The target is a VOC family protein from Paenibacillaceae, possibly a single domain of it, and the binder is a nanobody.

Target sequence: MATNPTGKTIPIFPCRSIDEQVEFYQALGFELTYRQARPNVYACVRHRITELHFFVLKQLEPSASYSMCYVSVPDVDDVYREFRERLKKACGKIPVKGFPRITKLNDLVEDRRFNLVDPAGNYLIIGQRHAVPKSIAGGPNEAERPTKFAVAYETAYKLTYGKEDHAQAARVLDLVLGKSAEASAPLRYKAFVLRADIAVSMDDPQLAKRYIGEAERLPLSAEEREEASAAADRLEELKSSWA

Starting nanobody: DVQLVESGGGLVQAGGSLRLSCAASGFDVVSHAMYWGRQAPGKGREWVSGIGGILGFTAYASSVKGRFTISRDNAKNTLYLQMNNLKPEDTALYYCVKPRNYDSEDEGYLNEDDYWGQGTQVTVSS

In silico complex, binder last:
């Protein structure tokens, strides 16, 4: 598309250690383009998706950070695959909690996105807008009424992956998980995997292991396993991140 | 090509003031750390002051703190050193310096392979 020249934004994020930050981004395939130690510590890195600058803030607490930017990319699946491969090489596993971490790639109403959270707690929200609104492309069949279980699952899913509101997602899902709900085996499986994922994010490993066990004990047919294949993939990721 | 051209030096009486300028080309002064250094007759090179890239943090040698002010004009791509209350011991050849792009904590200030201007002479008479 031929357009007028536009401005370019380069986020400048805080960190506690420039060396830790540069090492993390270089492992992801960013190139270090500038580093100064004096009079203050500052670094610049560059990747095909964005440029980033960093400065030191010694009192920084990663868990209290509000620093973020949205990076719009033409192929979010390609970036997600690259970053996961590189993190697995660098760390031996894909980090799913703490600082740093990479969240699940998720298909939301407006876009398809994931978060990359660096060692300092800065959020890179990396997304690709849908060409066609999701509600047009994937709305539920009007002839099938959603159960209370299905509504709770969808709500918790959006809270978890869209907003990272794990506490509210847990509250919503917990209303239905222990009750006799009319939920298919693959939906129950997906819900257990989601609840385990929430528990990991909330640093509750005993609860996460419990729901991983609940998911693994559900008998699924071959057809039901295909229907829940994305959740099964996520389950294996959760198991490998916790030992 | 990085080029640094200093000006504004001269002869001044003790207690006087001078403003040095460094016209820079080949890079943007806003994006990089920049230093002023000086060399008095018969002495080694001395770091005087620095300004950091982007955020513009400043630092000064203890011998000049409170008397000298480093600044830059990003639109003119020019570095300045305002020197007040000059003393005879400030007599030196003053250099504008751009450090290399990959600085480390193990290296001192004013490295031989940094980019240096030709210098401008400041002479303070008693």
């Amino acid at each position: 598309m031929a357009t007028n020249p536009t401005g370019k934004t380069i986020p400048i994020f805080p960190c506690r250690s420039i060396d830790e930050q540069v090492e993390f981004y270089q492992a992801l395939g960013f190139e270090l383009t500038y580093r100064q130690a004096r009079p203050n510590v500052y670094a610049c890195v560059r990747h095909r998706i964005t440029e980033l600058h960093f400065f030191v803030l010694k009192q920084l607490e990663p868990s209290a950070s509000y620093s973020m930017c949205y990076v719009s990319v033409p192929d979010v699946d390609d970036v997600y695959r690259e970053f996961r491969e590189r993190l697995k090489k660098a760390c031996g596993k894909i980090p799913v909690k703490g600082f740093p971490r990479i969240t699940k790639l998720n298909d939301l109403v407006e876009d398809r996105r994931f978060n990359l959270v660096d060692p300092a707690g800065n959020y890179l929200i990396i997304g690709q807008r849908h060409a066609v609104p999701k509600s047009i492309a994937g709305g539920p069949n009007e002839a099938e009424r959603p159960t209370k279980f299905a509504v709770a699952y969808e709500t918790a899913y959006k809270l978890t992956y869209g907003k990272e509101d794990h506490a509210q997602a847990a509250r919503v899902l917990d209303l239905v998980l222990g009750k006799s709900a009319e939920a298919s085996a693959p939906l129950r499986y997906k819900a257990f995997v989601l609840r385990a994922d929430i528990a990991v994010s909330m640093d509750d490993p005993q609860l996460a292991k419990r729901y991983i066990g609940e998911a693994e004990r559900l008998p699924l047919s071959a057809e039901e396993r295909e229907e829940a294949s994305a959740a099964a993939d996520r389950l294996e990721e959760l198991k490998s991140s916790w030992a | 090509d990085v080029q640094l051209v200093e000006s504004g030096g001269g002869l001044v009486q003790a207690g006087g003031s001078l403003r040095l300028s460094c016209a820079a080309s080949g890079f943007d002064v806003v994006s990089h750390a920049m230093y002023w250094g000086r060399q008095a007759p018969g002495k080694g090179r001395e770091w005087v002051s620095g300004i950091g890239g982007i955020l513009g943090f400043t630092a000064y040698a203890s011998s000049v703190k409170g008397r000298f002010t480093i600044s830059r004009d990003n639109a003119k791509n020019t570095l300045y050193l305002q020197m007040n209350n000059l003393k005879p011991e400030d007599t030196a050849l003053y250099y504008c310096v751009k450090p290399r792009n990959y600085d480390s904590e193990d290296e001192g200030y004013l490295n031989e392979d940094d980019y240096w201007g030709q210098g401008t002479q400041v002479t303070v008479s008693s």

The site comprises the target's strand from L32 to Q36, the loop from A37 to V41, and nearby strand residues I12, Y42, C44 and H53. Numbering runs sequentially along each chain, without an antibody scheme, and mutations are always in the binder. Every structure, gain, loss and tie here is computed rather than measured.

## Step 1

Q: The starting nanobody has no reliable pose, so its contacts are unknown. What does I to F at position 54, in CDR2, do?

A: The variant is predicted to bind better and becomes the current lead. F54 rests against the target's Y34, Y42, C44 and H53. A broad, flat ring probably suits this largely aromatic patch.

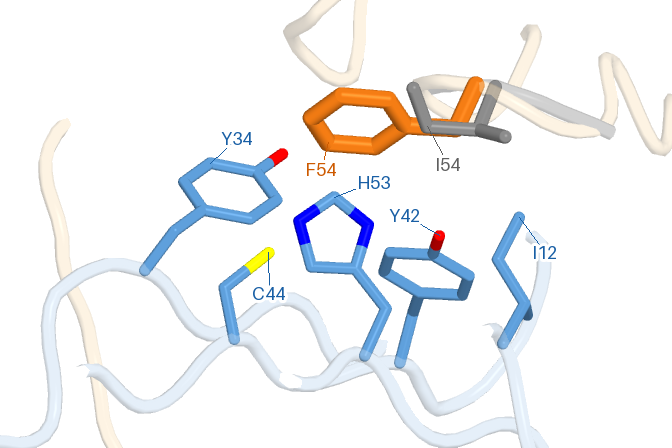
I to F at position 54 near target Y34, Y42, C44 and H53, with the old side chain gray, the new one orange and target residues blue. These views use one predicted model apiece and draw its polar contacts as dashes; the discussion ignores those that don't recur across predictions.

## Step 2

Q: In CDR3, Y102 only grazes the target's R35. What follows from Y to F at position 102?

A: The mutation is predicted to be advantageous and is kept. F102 lies against target L32, T33 and Y34. Binder D103 and S104 gain backbone hydrogen bonds to R35 and R38 respectively, and binder E105 forms a salt bridge with R35. Without a hydroxyl to keep solvated, the ring may settle more easily onto the strand.

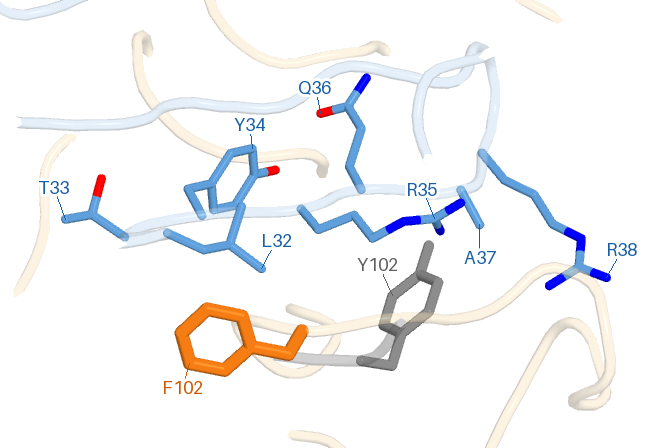
Y to F at position 102, beside target residues L32 to R38.

## Step 3

Q: G52, in CDR2, lightly brushes target Q36, P39 and N40. How does G to S at position 52 fare?

A: It is predicted to be very damaging, and no reliable pose remains. There may be no room for even a small side chain, or the loop may need glycine's flexibility.

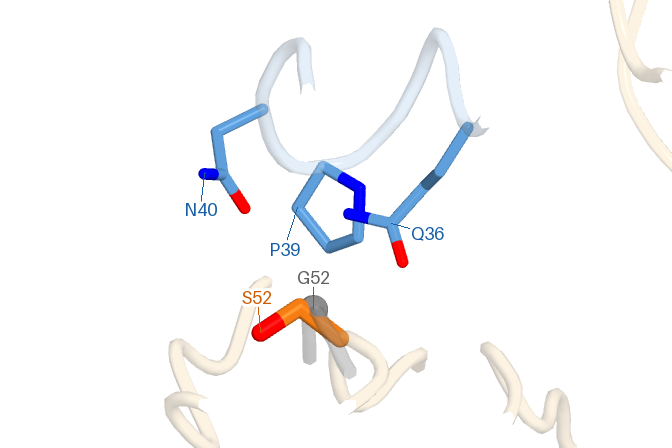
G to S at position 52, near target Q36, P39 and N40.

## Step 4

Q: This step combines H to M at position 32, A to Y at position 33 and E to L at position 105. H32 leans on target Y34, while A33 has a backbone hydrogen bond to Y34 and touches Q36. E105 pairs with target R35, contacts A37 and V41, and has a backbone hydrogen bond to R38. What happens?

A: The variant is predicted to bind far worse, with no dependable pose. Tyrosine may crowd the strand and leucine cannot form a salt bridge, but their effects cannot be separated.

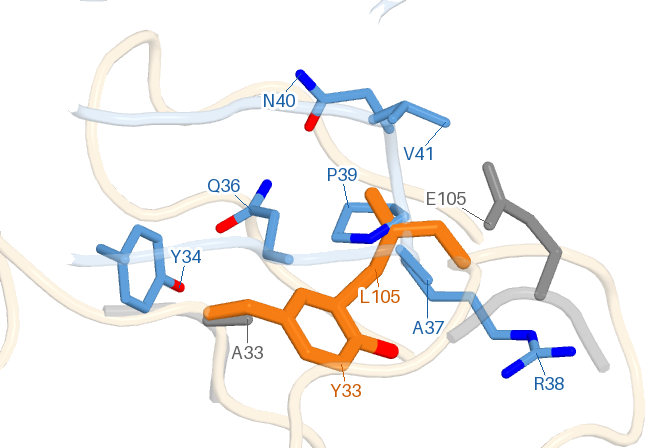
E to L at position 105 and A to Y at position 33, overlaid on the lead's pose near target Y34 and Q36 to V41.

## Step 5

Q: Binder Y35 and Y109 both press on target R38, and G52 skims the target. What comes of Y to S at position 35, G to R at position 52 and Y to F at position 109?

A: Together they are predicted to be very harmful, leaving the placement uncertain. Since serine alone was damaging at 52, the much larger arginine could be explanation enough, though removing a ring beside R38 may contribute.

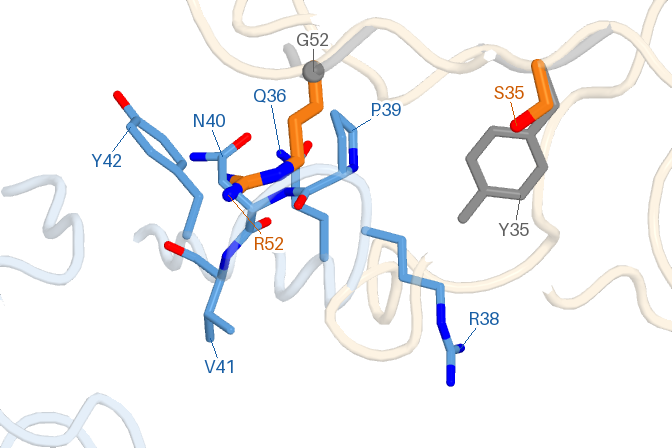
G to R at position 52 and Y to S at position 35, overlaid on the lead's pose near target Q36 and R38 to Y42.

## Step 6

Q: F57, in CDR2, sits against target N40. What is the effect of F to N at position 57?

A: It is predicted to be tolerated, and the lead stays as it is. N57 still touches N40, suggesting that this polar neighbour needs no aromatic partner. The binder's E105 salt bridge disappears at little apparent cost.

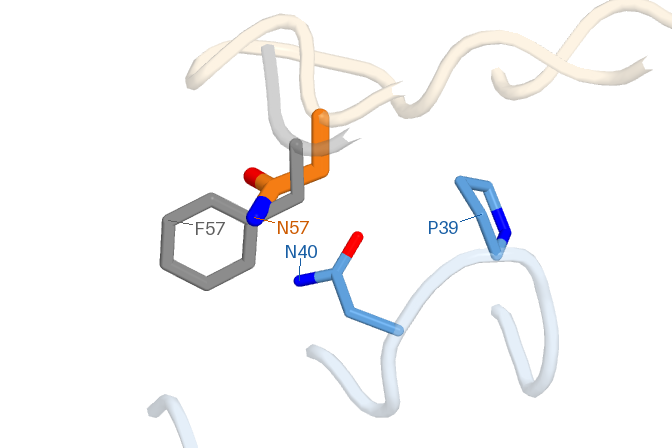
F to N at position 57, beside target P39 and N40.

## Step 7

Q: S31 grazes target Y34, H32 rests on it, and E107 has a backbone hydrogen bond to target R38. What about S to Q at position 31, H to W at position 32 and E to T at position 107?

A: Predicted binding is much worse. Q31 and W32 touch Y34 much as their predecessors did, but T107 makes no lasting contact. Binder Y35 gains a hydrogen bond to the R38 backbone, while N101 and D103 lose their backbone pairing with target R35, and L55 leaves target F55. The loosened strand pairing may explain the drop, though no one mutation can be blamed.

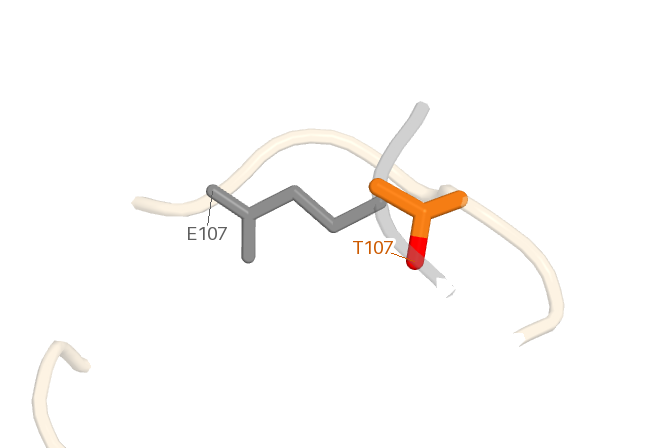
E to T at position 107, with no target residue close enough to draw.

## Step 8

Q: A33 contacts target Y34 and Q36, L55 lies on target Y42 and F55, and T58 just reaches target P39. How do A to G at position 33, L to G at position 55 and T to K at position 58 perform?

A: The trio is predicted to be severely damaging, and no convincing pose emerges. The glycines remove nonpolar surface and may slacken both loops, although the lysine could also matter.

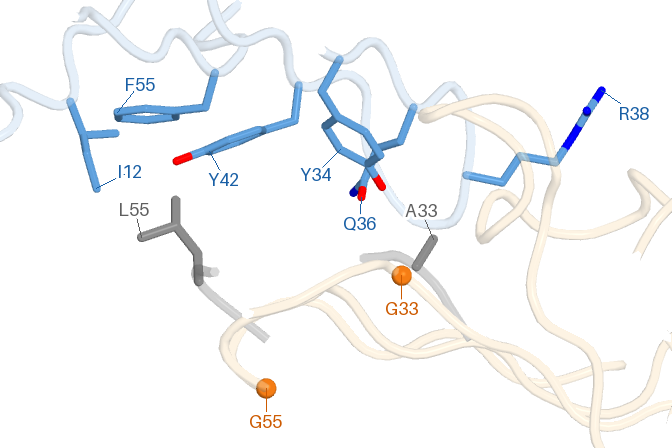
L to G at position 55 and A to G at position 33, overlaid on the lead's pose near target Y34, Q36, Y42 and F55.

## Step 9

Q: E112, in CDR3, has no stable contact with the target. What does E to D at position 112 do?

A: The swap is predicted to be harmless, but it is not kept. D112 also stays clear of the target and preserves the charge, which probably explains the tie. Binder D103 shifts from target A37 to Q36 and loses a hydrogen bond to R35, and the E105 salt bridge lapses.

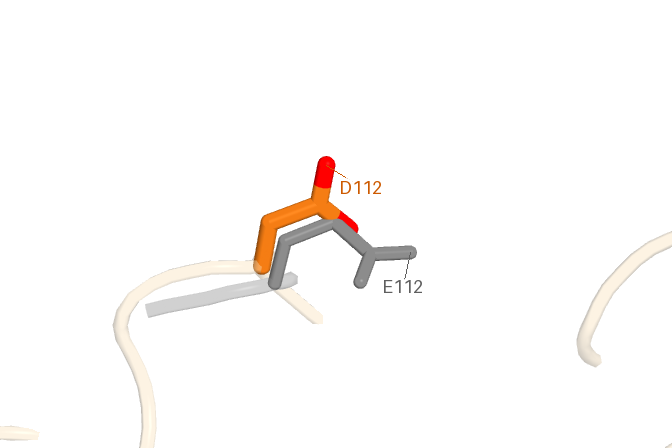
E to D at position 112, with no target residue near enough to show.

## Step 10

Q: G108 makes glancing contact with target R38. What results from G to S at position 108?

A: This variant is predicted to bind worse. S108 has no consistent contact, and binder D103 and S104 lose backbone hydrogen bonds to target R35 and R38. Glycine may permit a CDR3 shape that serine disfavors.

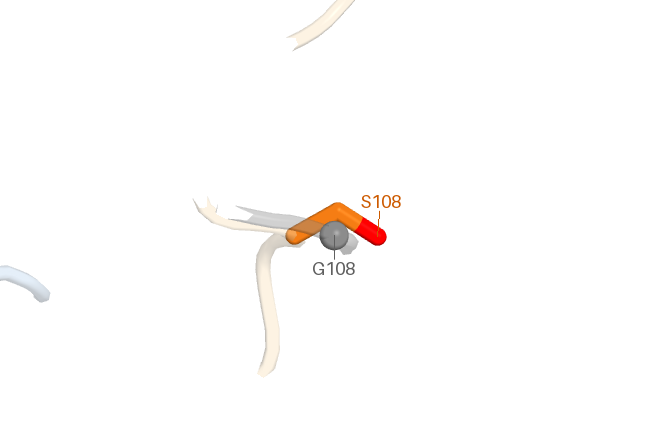
G to S at position 108, with no target residue within drawing range.

## Step 11

Q: G50 brushes target P39, F54 covers target Y34, Y42, C44 and H53, and Y109 lies along target R38. What follows G to A at position 50, F to V at position 54 and Y to W at position 109?

A: The set is predicted to be tolerated and does not replace the lead. V54 retains only Y42, but A50 now presses on P39, and W109 spans R38 and P39. Binder Y35 leaves R38, and the E105 salt bridge goes. Extra packing around the proline may offset the smaller side chain at 54.

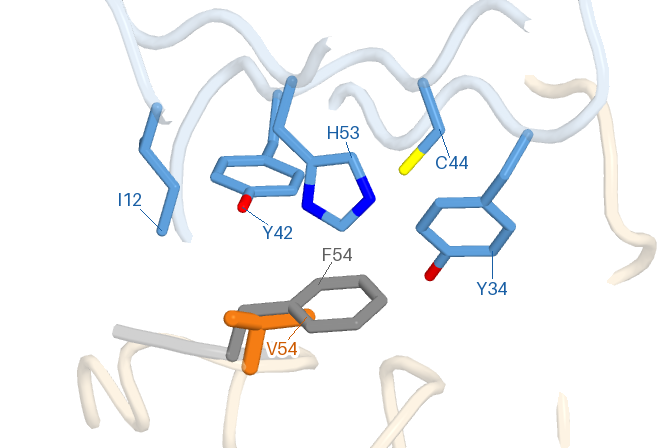
F to V at position 54, near target I12, Y34, Y42, C44 and H53.

## Step 12

Q: A33 meets target Y34 and Q36, G52 skims Q36, P39 and N40, and Y109 touches R38. How do A to G at position 33, G to Y at position 52 and Y to F at position 109 fare?

A: The combination is predicted to bind far worse and has no trustworthy pose. Every replacement of G52 has gone this way, consistent with a need for glycine, though only serine was tried alone.

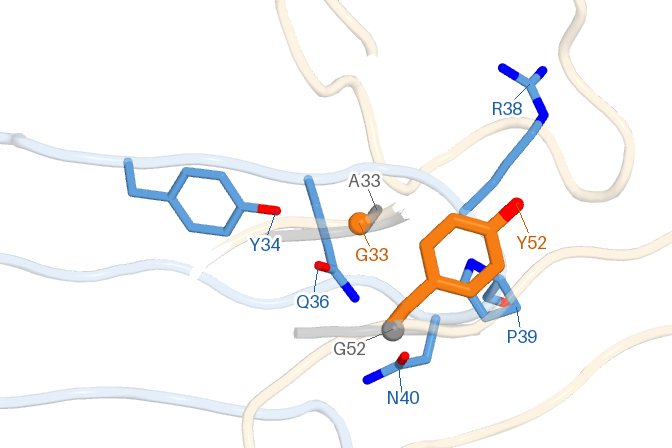
A to G at position 33 and G to Y at position 52, overlaid on the lead's pose near target Y34, Q36 and R38 to N40.

## Step 13

Q: E105 forms a salt bridge with target R35 and also contacts A37, R38 and V41. What does E to Y at position 105 bring?

A: It is predicted to be very harmful, and the model finds no settled pose. Other variants lost the salt bridge cheaply, so charge is unlikely to be the whole story. The ring may fit poorly against the target's loop.

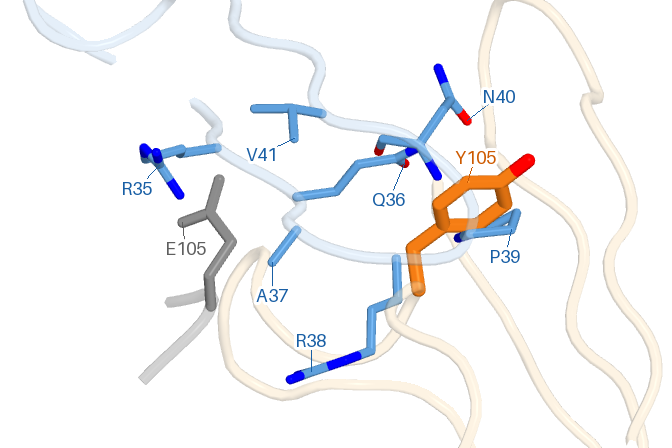
E to Y at position 105, overlaid on the lead's pose near target R35 to V41.

## Step 14

Q: The lead still has F57 against target N40. What happens with F to V at position 57?

A: This mutation is predicted to be harmless, leaving the lead unchanged. V57 keeps the N40 contact, while the E105 salt bridge drops out again. With aromatic, polar and branched residues performing alike, the position appears permissive.

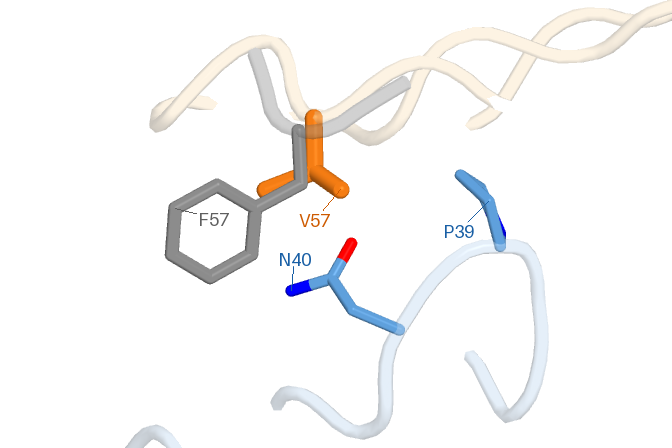
F to V at position 57, beside target P39 and N40.

## Step 15

Q: N101, in CDR3, rests on target Y34 and pairs backbone to backbone with R35. What is the effect of N to Y at position 101?

A: Binding is predicted to be far worse. Y101 holds no stable contact, and the E105 salt bridge is lost. The ring is probably too bulky to let the two backbones meet.

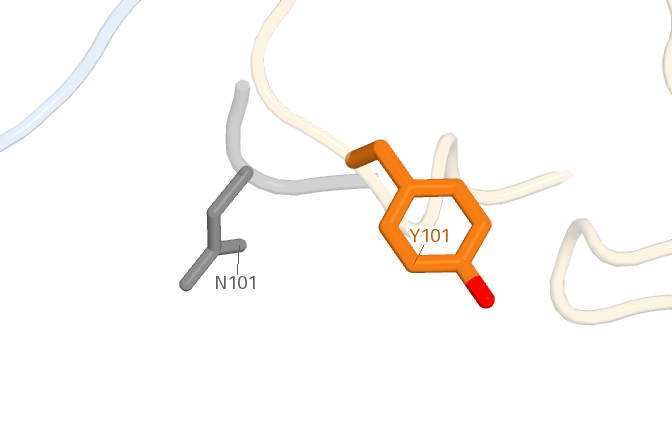
N to Y at position 101, with the old binder laid onto the new pose and no target residue close enough to draw.

## Step 16

Q: Starting again from N101, with its contacts to target Y34 and R35, what does N to E at position 101 do?

A: It is predicted to be damaging. E101 keeps the backbone pairing but no longer lies on Y34. Binder Y35 loses target R38, and E105 loses its salt bridge. A negative charge may sit poorly against this part of the strand.

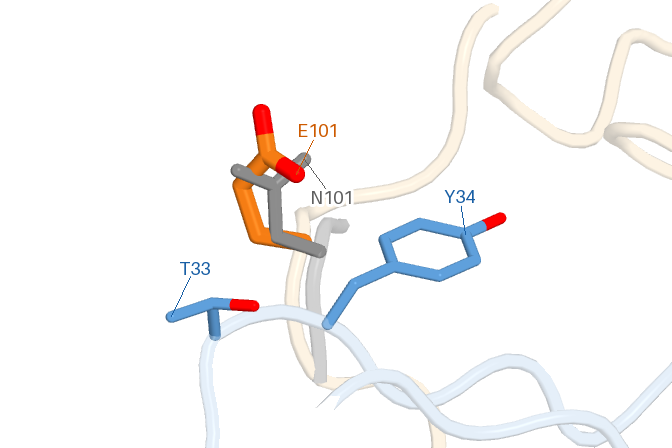
N to E at position 101, near target T33 and Y34.

## Step 17

Q: S31 grazes target Y34, F57 touches N40, and N101 contacts Y34 and R35. What comes of S to R at position 31, F to N at position 57 and N to Q at position 101?

A: The combination is predicted to be helpful and becomes the current lead. Q101 keeps the Y34 and R35 contacts and adds a hydrogen bond to the target's T33 backbone. R31 still only grazes Y34, N57 stays on N40, and binder S104 loses its bond to R38. Glutamine reaches farther than asparagine and, unlike glutamate, can donate a side-chain hydrogen bond. That is a plausible source of the gain, but Q101 was never tried alone.

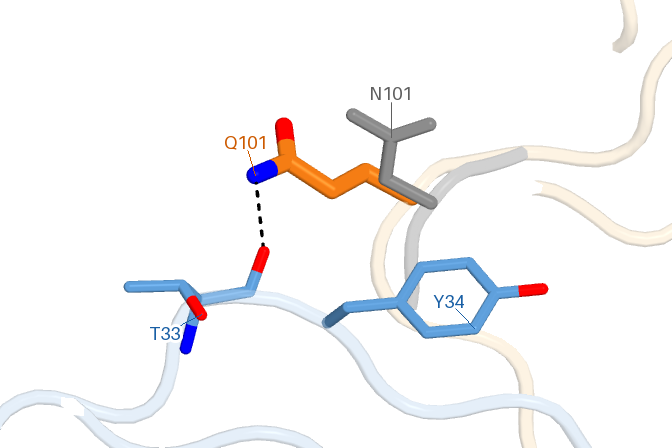
N to Q at position 101, near target T33 and Y34.

## The overall result

The best design carries the mutations from steps 1, 2 and 17. It is predicted to bind far better than the start, with moderate confidence in the modelled interface.

Final nanobody: DVQLVESGGGLVQAGGSLRLSCAASGFDVVRHAMYWGRQAPGKGREWVSGIGGFLGNTAYASSVKGRFTISRDNAKNTLYLQMNNLKPEDTALYYCVKPRQFDSEDEGYLNEDDYWGQGTQVTVSS

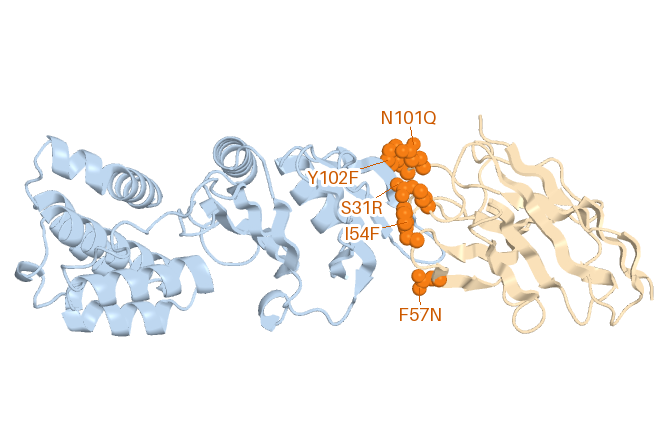
The final complex, with the target pale blue, the binder pale orange and side chains that differ from the start as orange spheres.

## What this target wants

The predictions favor nonpolar rings on the target's strands: binder F54 over Y34, Y42, C44 and H53, and F102 over L32 to Y34. Valine at 54 was tolerated only in a variant with added packing around P39. Binder H32, A33, G53 and L55 add contacts with target Y34, Q36 and Y42.

They also favor close backbone pairing of binder positions 101 and 103 with target R35, with a neutral amide at 101. Along the target's loop, the best design keeps E105 beside R35 and V41, E107 bonded to R38, and the aromatic Y35 and Y109 against R38.

Position 57 accepts varied side chains, and 112 accepts either acid. The predictions argue against replacing glycine at 52 or 108, placing tyrosine at 101 or 105, and putting a negative charge at 101.